# Shaping an antibody interface against an acyl carrier protein

The starting design is an antibody Fv whose heavy-chain and light-chain loops rest on a largely helical face of an acyl carrier protein from Streptomyces ipomoeae. Every structure and outcome here is predicted, and none rests on a binding measurement.

Target: MDRIPEHLVALVAGQLGVGPDQFSATTTLQDLGIDSLGLMELVVAAEERFGIVLPEDVLDLAPNATLGEAARLFPVTESDPSSPAARIAPGAEL

Starting design: VH: EVQLVESGGGLVKPGGSLKLSCAASGFTGRVLLSSWVRQTPEKRLEWVATIRYGGSRKYYPDSVKGRFTISRDNAKNSLYLQMSSLRSEDTAMYYCARIAYDSSSGRIVIYWGQGTSVTVSS VL: EIVLTQSPALMAASPGEKVTITCSVSLSNSISRLFWYQQKSETSPKPWIYGTSDLASGVPVRFSGSGSGTSYSLTISSMEAEDAATYYCQQGSIITSTFGGGTKLEIK

Predicted starting complex, target first:
Amino acid sequence: MDRIPEHLVALVAGQLGVGPDQFSATTTLQDLGIDSLGLMELVVAAEERFGIVLPEDVLDLAPNATLGEAARLFPVTESDPSSPAARIAPGAEL
Amino acid sequence: EVQLVESGGGLVKPGGSLKLSCAASGFTGRVLLSSWVRQTPEKRLEWVATIRYGGSRKYYPDSVKGRFTISRDNAKNSLYLQMSSLRSEDTAMYYCARIAYDSSSGRIVIYWGQGTSVTVSS
Amino acid sequence: EIVLTQSPALMAASPGEKVTITCSVSLSNSISRLFWYQQKSETSPKPWIYGTSDLASGVPVRFSGSGSGTSYSLTISSMEAEDAATYYCQQGSIITSTFGGGTKLEIK
């Protein structure tokens, strides 16, 4: 099972006030109660907390989208084997 | 202070065209979405168009799809609505709305303009 | 298609009265948050309540919102003259959305 990026885990855990053990890559946005306003909050929080600029496609995620699917929109980190290194230079650290 | 000012409304005959503009200033954070919402003479609020800030996607209800086009010019902080094949039921006050992060409050805020009036009548 | 039905369409209240305005949603969306707007004559609608119960900045604490599923309400615990306005509910995403027909609230 693919892991959820650490920044996405932190954003979701912070927004919901829950521990990261309460969700997984198969958890849906609907399961978490994340609506379009919640997605906008994630976009802003990603930029404010981690310097990550999420693509606008985040705002189109459907309620049945999983966190694993949402993770595909996050820039890869140094430890992600599929990452292009150039995408993680600004704000790669947590 | 964020300000949104619509313009370009007026009286037009059925089948005619108008282009509405919305000039914006004062944003302190990221603008996420921009929209046009209209209010009919019966005071119903109806969404008519949305565009992402980067312009990648545009959204319309069936009632205006194919007749209205939303666009933006981010360098001028401007939003536009090109309306064509206008019908009497398009008569309304047209508002622009912007959803943006407000750095002073730390919240996402919905900003509305004052409106511009469109009347479609023979 | 989702339809939002507000009731009553028109009401009046004396200063100090409790006011309740309702918004019924024809289908429960997978994400059930509702938004409320206040509109006074000759002005644009103002965001009033976000996400069913979160008051917008500057909204007096006498206002509250509640509800879930297909039934939502806006409540004023004690009516004041400045609360006379039309209130609209809005379902779902600000990107693509449906508004209720409005409730006009007058002061007696």
């Amino acid at each position: 099972m693919d892991r959820i990026p650490e920044h996405l885990v932190a954003l979701v855990a912070g927004q919901l006030g829950v521990g990261p053990d309460q969700f997984s890559a198969t958890t849906t946005l609907q399961d978490l109660g994340i609506d379009s306003l919640g997605l906008m909050e994630l976009v802003v929080a990603a930029e404010e907390r981690f310097g990550i600029v999420l693509p606008e496609d985040v705002l189109d995620l459907a309620p049945n989208a999983t966190l694993g699917e949402a993770a595909r929109l996050f820039p890869v980190t140094e430890s992600d084997p599929s990452s292009p290194a150039a995408r993680i230079a600004p704000g790669a650290e947590l | 202070e964020v300000q949104l000012v619509e313009s370009g409304g007026g009286l037009v005959k059925p089948g005619g065209s108008l282009k509405l503009s919305c000039a914006a200033s004062g944003f302190t954070g990221r603008v996420l979405l921009s929209s046009w919402v209209r209010q009919t003479p019966e005071k119903r609020l109806e969404w008519v168009a949305t565009i992402r800030y980067g312009g990648s996607r545009k959204y319309y209800p069936d009632s205006v799809k194919g007749r209205f086009t939303i666009s933006r010019d981010n360098a001028k902080n401007s939003l536009y609505l090109q309306m064509s094949s206008l019908r009497s039921e398009d008569t309304a006050m047209y508002y622009c709305a912007r959803i943006a992060y407000d750095s002073s409050s730390g919240r996402i805020v919905i900003y509305w303009g004052q409106g511009t009036s469109v009347t479609v009548s023979s | 298609e989702i339809v939002l039905t507000q009731s009553p369409a028109l009401m009046a209240a004396s200063p100090g009265e409790k006011v309740t305005i309702t918004c019924s949603v024809s289908l429960s969306n997978s994400i059930s948050r509702l938004f409320w707007y206040q509109q006074k004559s000759e002005t644009s609608p103002k965001p009033w309540i976000y996400g069913t119960s979160d008051l917008a900045s500057g909204v007096p604490v006498r206002f509250s919102g509640s509800g879930s599923g297909t039934s939502y309400s806006l409540t004023i615990s004690s009516m004041e003259a400045e609360d006379a306005a039309t209130y609209y509910c809005q379902q779902g995403s600000i990107i693509t959305s449906t508004f209720g027909g409005g409730t006009k609230l007058e002061i007696k």

Numbering runs sequentially along each chain, without an antibody scheme. Heavy-chain L32, I99 and I108 gather around target M40, in a hydrophobic patch that includes L37, V43, V44 and L59. Around this patch, heavy-chain R30 pairs with target E47, heavy-chain R52 and R57 with target D60, and light-chain R33 with target D35. Each trial alters the parent, meaning the best design so far.

## Trial 1: heavy-chain L32G

Problem: Heavy-chain L32 rests against target M40. What happens when L32G removes its side chain?

Solution: The variant ranks worse, and its position on the target becomes uncertain. Glycine probably leaves M40 less covered and loosens the loop.

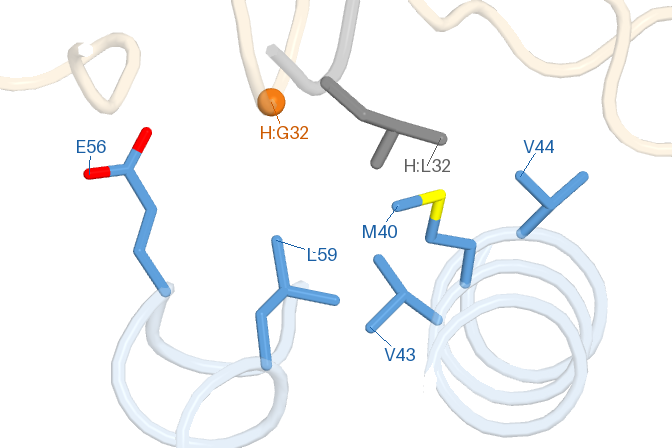
Heavy-chain L32G overlaid on the parent's pose near target M40, V43 and L59, with the old side chain gray, the new orange and target residues blue. In every panel, a dashed line is a polar contact in that particular model; the discussion ignores those that don't recur across predictions.

## Trial 2: heavy-chain R30E, light-chain S93A

Problem: Heavy-chain R30 touches target V43 and forms a salt bridge with E47, while light-chain S93 grazes target S36. How do R30E and S93A fare?

Solution: This pair ranks far worse, with no reliable placement. Putting a negative charge beside target E47 is the likelier cause, though neither mutation is tested alone.

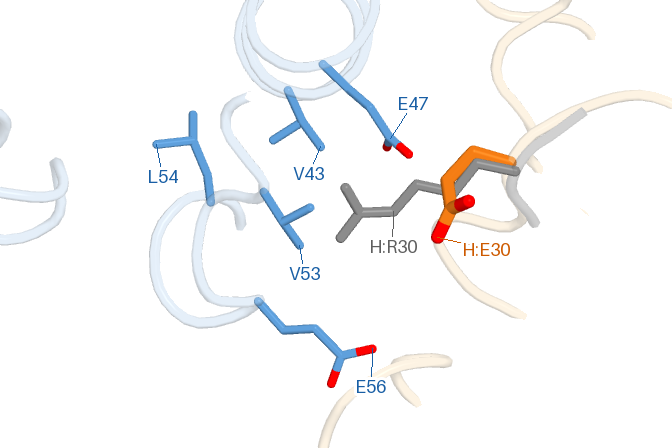
Heavy-chain R30E overlaid on the parent's pose near target V43, E47 and E56.

## Trial 3: heavy-chain Y53R, light-chain I31K

Problem: Heavy-chain Y53 hydrogen-bonds through its backbone to target E56, and light-chain I31 brushes target D35. What do Y53R and I31K do beside these acids?

Solution: The change is computed to be unfavorable. No dependable pose emerges, so contacts cannot explain it. Evidently a nearby acid does not guarantee that positive charge helps.

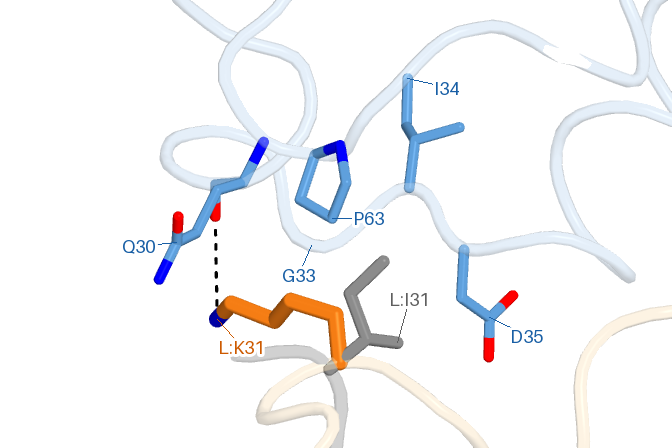
Light-chain I31K near target I34, D35 and P63.

## Trial 4: heavy-chain Y53F, light-chain S93F

Problem: Y53F and S93F place phenylalanine at heavy-chain 53, whose backbone bonds to target E56, and light-chain 93, which skims target S36. Does the ranking move?

Solution: It stays about level, so the parent remains. Both rings make only glancing contact. Heavy-chain R52 gains target L59 but loses its salt bridge to D57, perhaps an even trade.

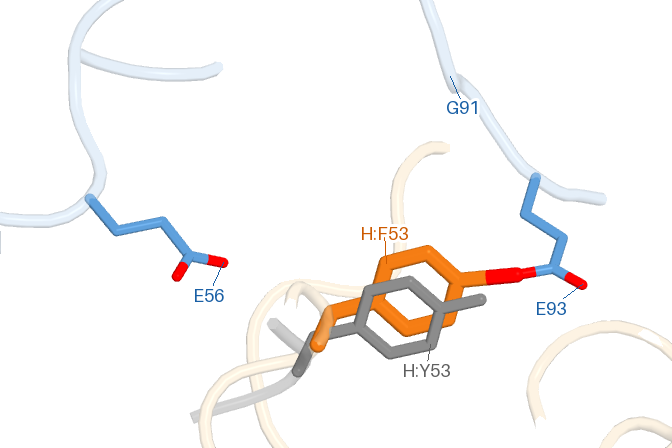
Heavy-chain Y53F near target E56.

## Trial 5: heavy-chain Y53S and G54N, light-chain F35Y

Problem: The backbones of heavy-chain Y53 and G54 bond to target E56, and light-chain F35 lies against target L37. What follows from Y53S, G54N and F35Y?

Solution: The variant ranks about the same and is set aside. Both new heavy-chain residues hydrogen-bond to target E56, while heavy-chain S56 stops doing so. Light-chain Y35 keeps target L37 and bonds to D35. Exposed hydrogen bonds may add little because they replace bonds to water.

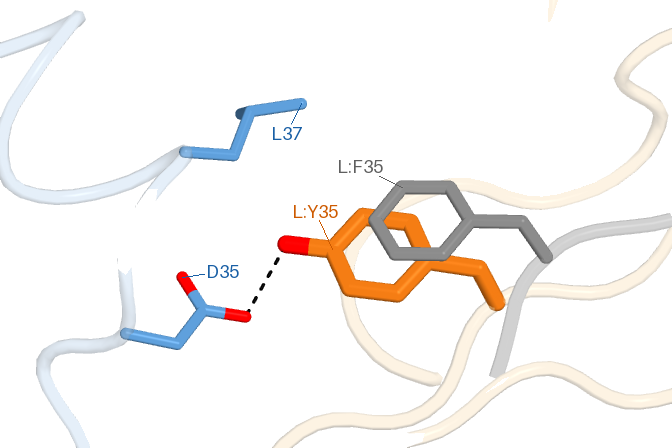
Light-chain F35Y with target D35 and L37.

## Trial 6: heavy-chain R57H, light-chain S30Q

Problem: Heavy-chain R57 forms a salt bridge with target D60, and light-chain S30 contacts target P63. How do R57H and S30Q compare?

Solution: They rank far worse, leaving the pose in doubt. Histidine is shorter than arginine and mostly neutral, so it plausibly gives up the bridge, although the glutamine may also contribute.

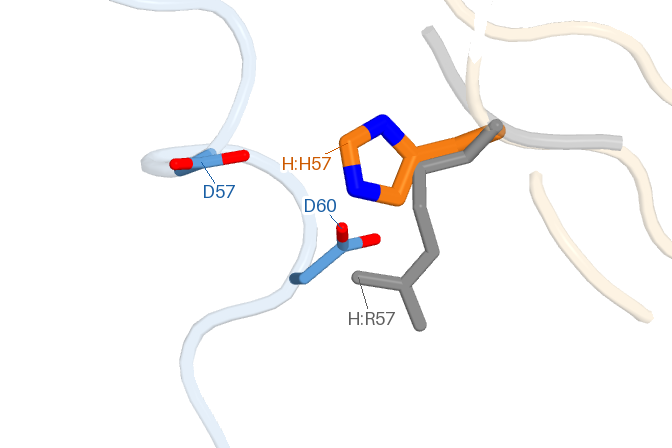
Heavy-chain R57H overlaid on the parent's pose near target D57 and D60.

## Trial 7: heavy-chain L32F

Problem: Heavy-chain L32 contacts target M40. What does L32F make of that spot?

Solution: The mutation is computed to be favorable and enters the parent. The ring spans target M40, V43, V44 and L59. Heavy-chain I108 loses target E41 and V44, but broader coverage of the hydrophobic patch apparently outweighs that.

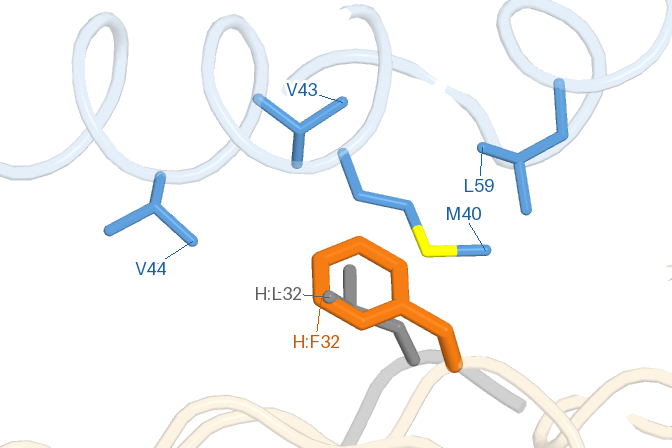
Heavy-chain L32F with target M40, V43, V44 and L59.

## Trial 8: light-chain I31M

Problem: In this parent, light-chain I31 just reaches target P63. What does the unbranched side chain of I31M change?

Solution: The ranking holds steady, and the mutation is not kept. Light-chain M31 meets target L29, I34, D35 and P63 and makes a backbone-to-backbone hydrogen bond with S36. Meanwhile, heavy-chain L33 loses target M40, and light-chain I94 replaces I95 against target L59. Gains and losses may cancel.

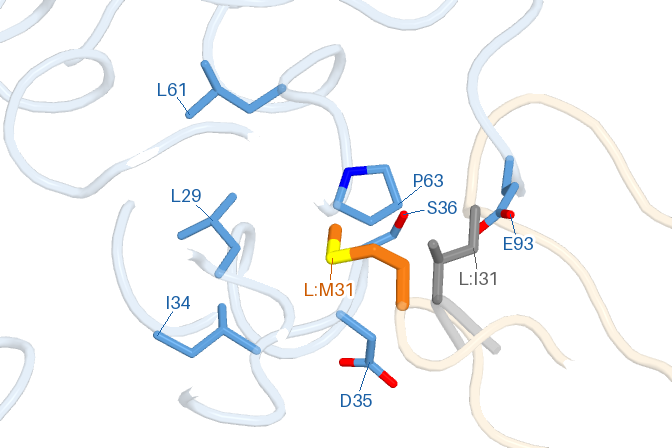
Light-chain I31M near target I34, D35, S36 and P63, with the parent overlaid on the new pose.

## Trial 9: heavy-chain G54D, light-chain I31M and R33S

Problem: Heavy-chain G54 bonds through its backbone to target E56, light-chain I31 grazes target P63, and light-chain R33 forms a salt bridge with target D35. How do G54D, I31M and R33S fare together?

Solution: The combination ranks better, and all of it carries forward. Light-chain M31 lies against target D35, L39 and P63 and bonds through its backbone to S36. Light-chain S33 hydrogen-bonds to target D35. Heavy-chain D54 sits beside target E56 despite their like charges. Since I31M alone was neutral, its partners seem to matter; perhaps the small serine lets the loop settle closer.

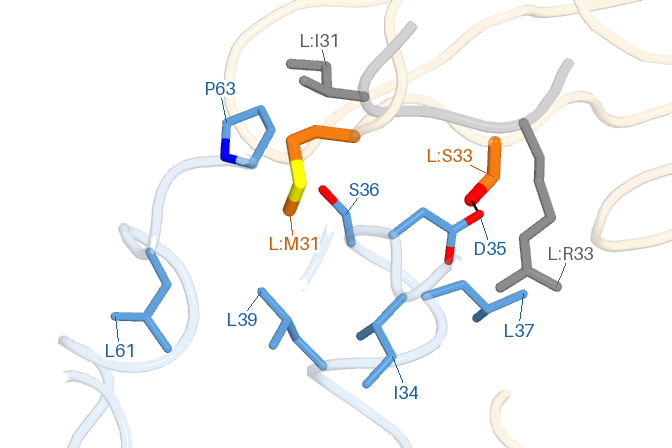
Light-chain I31M and R33S with target D35, S36, L39 and P63.

## Trial 10: heavy-chain F32N, light-chain S93Y

Problem: Heavy-chain F32 covers target M40, V43, V44 and L59, while light-chain S93 lightly touches target S36. What comes of F32N and S93Y?

Solution: The result is computed to be strongly unfavorable, with no trustworthy pose. Light-chain 93 tolerated a ring earlier, so suspicion falls on the polar asparagine facing a hydrophobic patch.

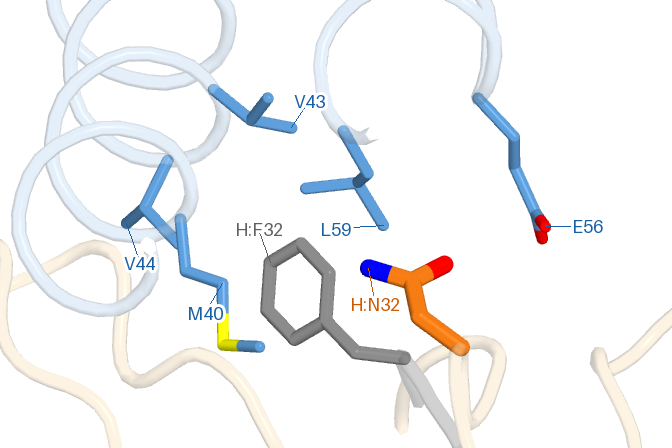
Heavy-chain F32N overlaid on the parent's pose near target M40, V43, V44 and L59.

## Trial 11: heavy-chain F32I, light-chain M31S and I94A

Problem: Heavy-chain F32 spans the hydrophobic patch, light-chain M31 meets target D35, S36, L39 and P63, and light-chain I94 touches target S36, M40 and L59. What is the effect of F32I, M31S and I94A?

Solution: There is little difference in rank, and the parent stays. Heavy-chain I32 keeps only target M40, and light-chain A94 only target L59. Light-chain S31 retains target P63 and the backbone-to-backbone bond with S36. New contacts from heavy-chain R52 and R57 to target E56 may compensate, but the tie is not fully explained.

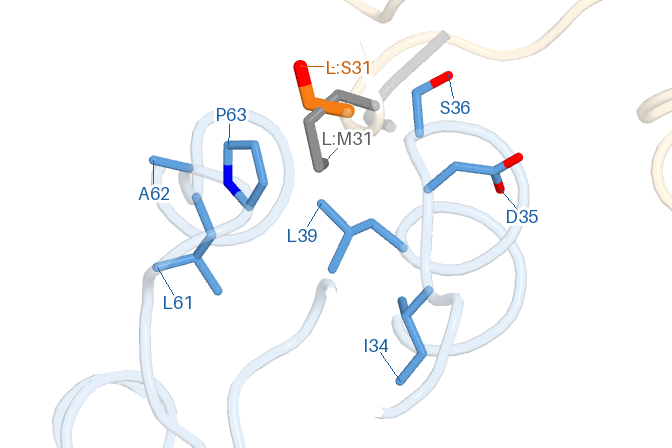
Light-chain M31S near target S36, L39 and P63.

## Trial 12: heavy-chain Y101H, light-chain M31V and I94F

Problem: Heavy-chain Y101 touches target V44 and hydrogen-bonds to E48. Light-chain M31 and I94 both contact target S36, and I94 also reaches M40 and L59. Where do Y101H, M31V and I94F leave the design?

Solution: It ranks worse. Heavy-chain H101 keeps only target V44, light-chain V31 scarcely reaches target P63, and light-chain F94 finds no stable partner. Losing the backbone bond to target S36, which serine preserved, may matter, but all the mutations shed contacts.

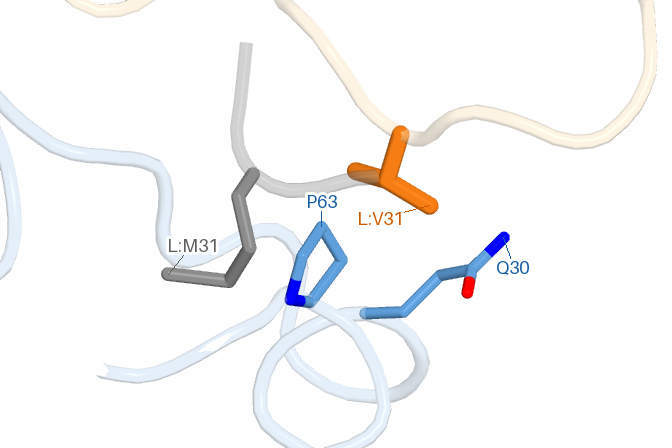
Light-chain M31V near target Q30 and P63, with the parent overlaid on the new pose.

## Trial 13: light-chain G92F and I94L

Problem: Light-chain G92 has no lasting target contact, while light-chain I94 touches target S36, M40 and L59. What do G92F and I94L bring?

Solution: Together they rank better and form the next parent. Light-chain F92 reaches target M40, and light-chain L94 keeps the isoleucine's partners while adding a backbone hydrogen bond to target S36. Heavy-chain R52 also bonds to the backbone of target L59. Fuller burial of M40 is a plausible reason, though neither mutation can claim sole credit.

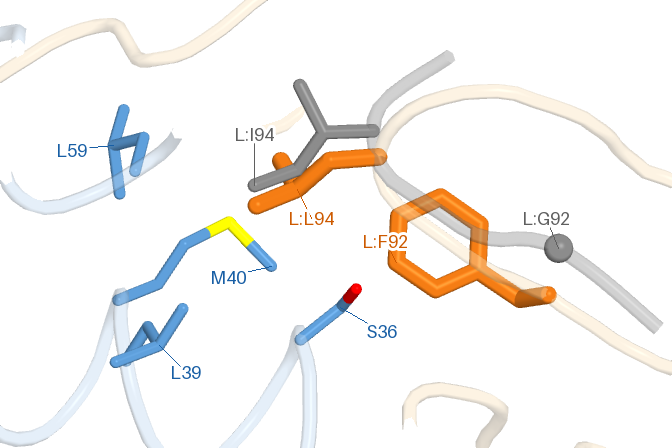
Light-chain G92F and I94L with target S36, M40 and L59.

## Trial 14: heavy-chain F32K

Problem: Heavy-chain F32 sits over target M40, V43, V44 and L59, with E47 nearby. How does F32K fare?

Solution: Lysine ranks far worse. It forms a salt bridge with target E47 but abandons the hydrophobic patch. The pose shifts, and heavy-chain R30 loses a bridge to target E56. The new ion pair apparently cannot replace nonpolar contact here.

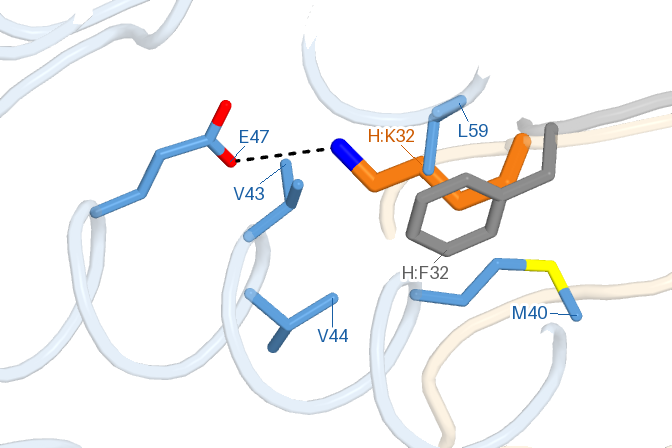
Heavy-chain F32K with target M40, V43, V44, E47 and L59.

## Trial 15: light-chain S30D

Problem: Light-chain S30 now rests against target Q30. What does S30D do?

Solution: The effect is computed to be about neutral, so serine stays. The aspartate hydrogen-bonds to target Q30 and touches P63, rim contacts that probably contribute little.

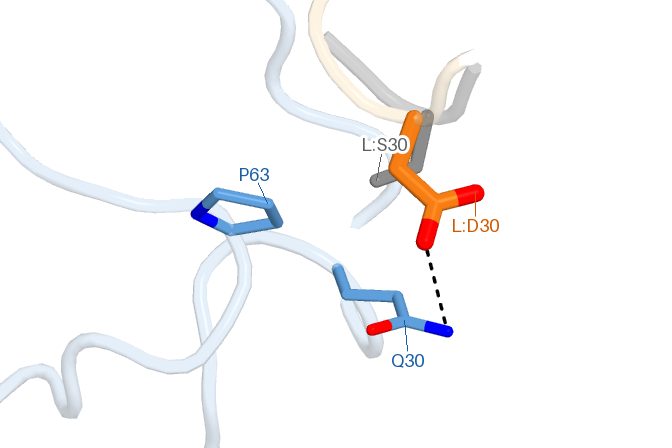
Light-chain S30D with target Q30 and P63.

## What this target wants from a binder

The best design comes from trial 13 and ranks far better than the start, with a confidently predicted interface. It carries heavy-chain L32F and G54D and light-chain I31M, R33S, G92F and I94L.

Final design: VH: EVQLVESGGGLVKPGGSLKLSCAASGFTGRVFLSSWVRQTPEKRLEWVATIRYDGSRKYYPDSVKGRFTISRDNAKNSLYLQMSSLRSEDTAMYYCARIAYDSSSGRIVIYWGQGTSVTVSS VL: EIVLTQSPALMAASPGEKVTITCSVSLSNSMSSLFWYQQKSETSPKPWIYGTSDLASGVPVRFSGSGSGTSYSLTISSMEAEDAATYYCQQFSLITSTFGGGTKLEIK

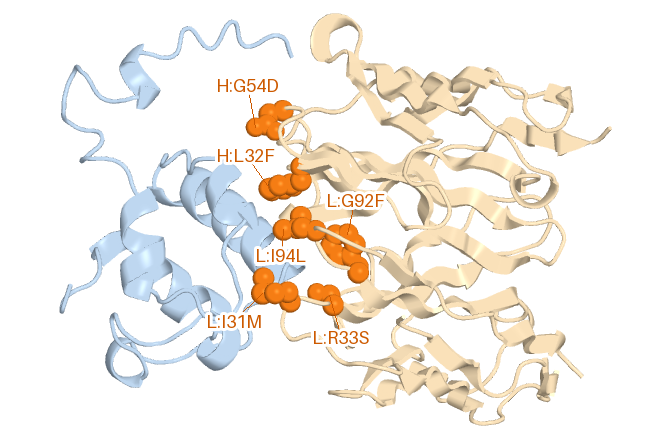
The final complex, with the target pale blue, the binder pale orange and side chains that differ from the start as orange spheres.

The predictions favor hydrophobic cover over target M40, V43, V44 and L59. Phenylalanine at heavy-chain 32 is the best-supported choice, joined around target M40 by heavy-chain I99 and I108 and light-chain F92 and L94.

At the acidic border, they favor keeping heavy-chain R30 by target E47 and E56, and heavy-chain R52 and R57 by target D60, though R52 was never mutated and the others only in pairs. Near target D35 and S36, they favor light-chain M31 with a small polar residue at 33, and backbone hydrogen bonds from light-chain 31 and 94.

They disfavor glycine, lysine and probably asparagine at heavy-chain 32, and combinations that remove heavy-chain R30 or R57. Extra polar contacts at the rim do not by themselves promise stronger predicted binding.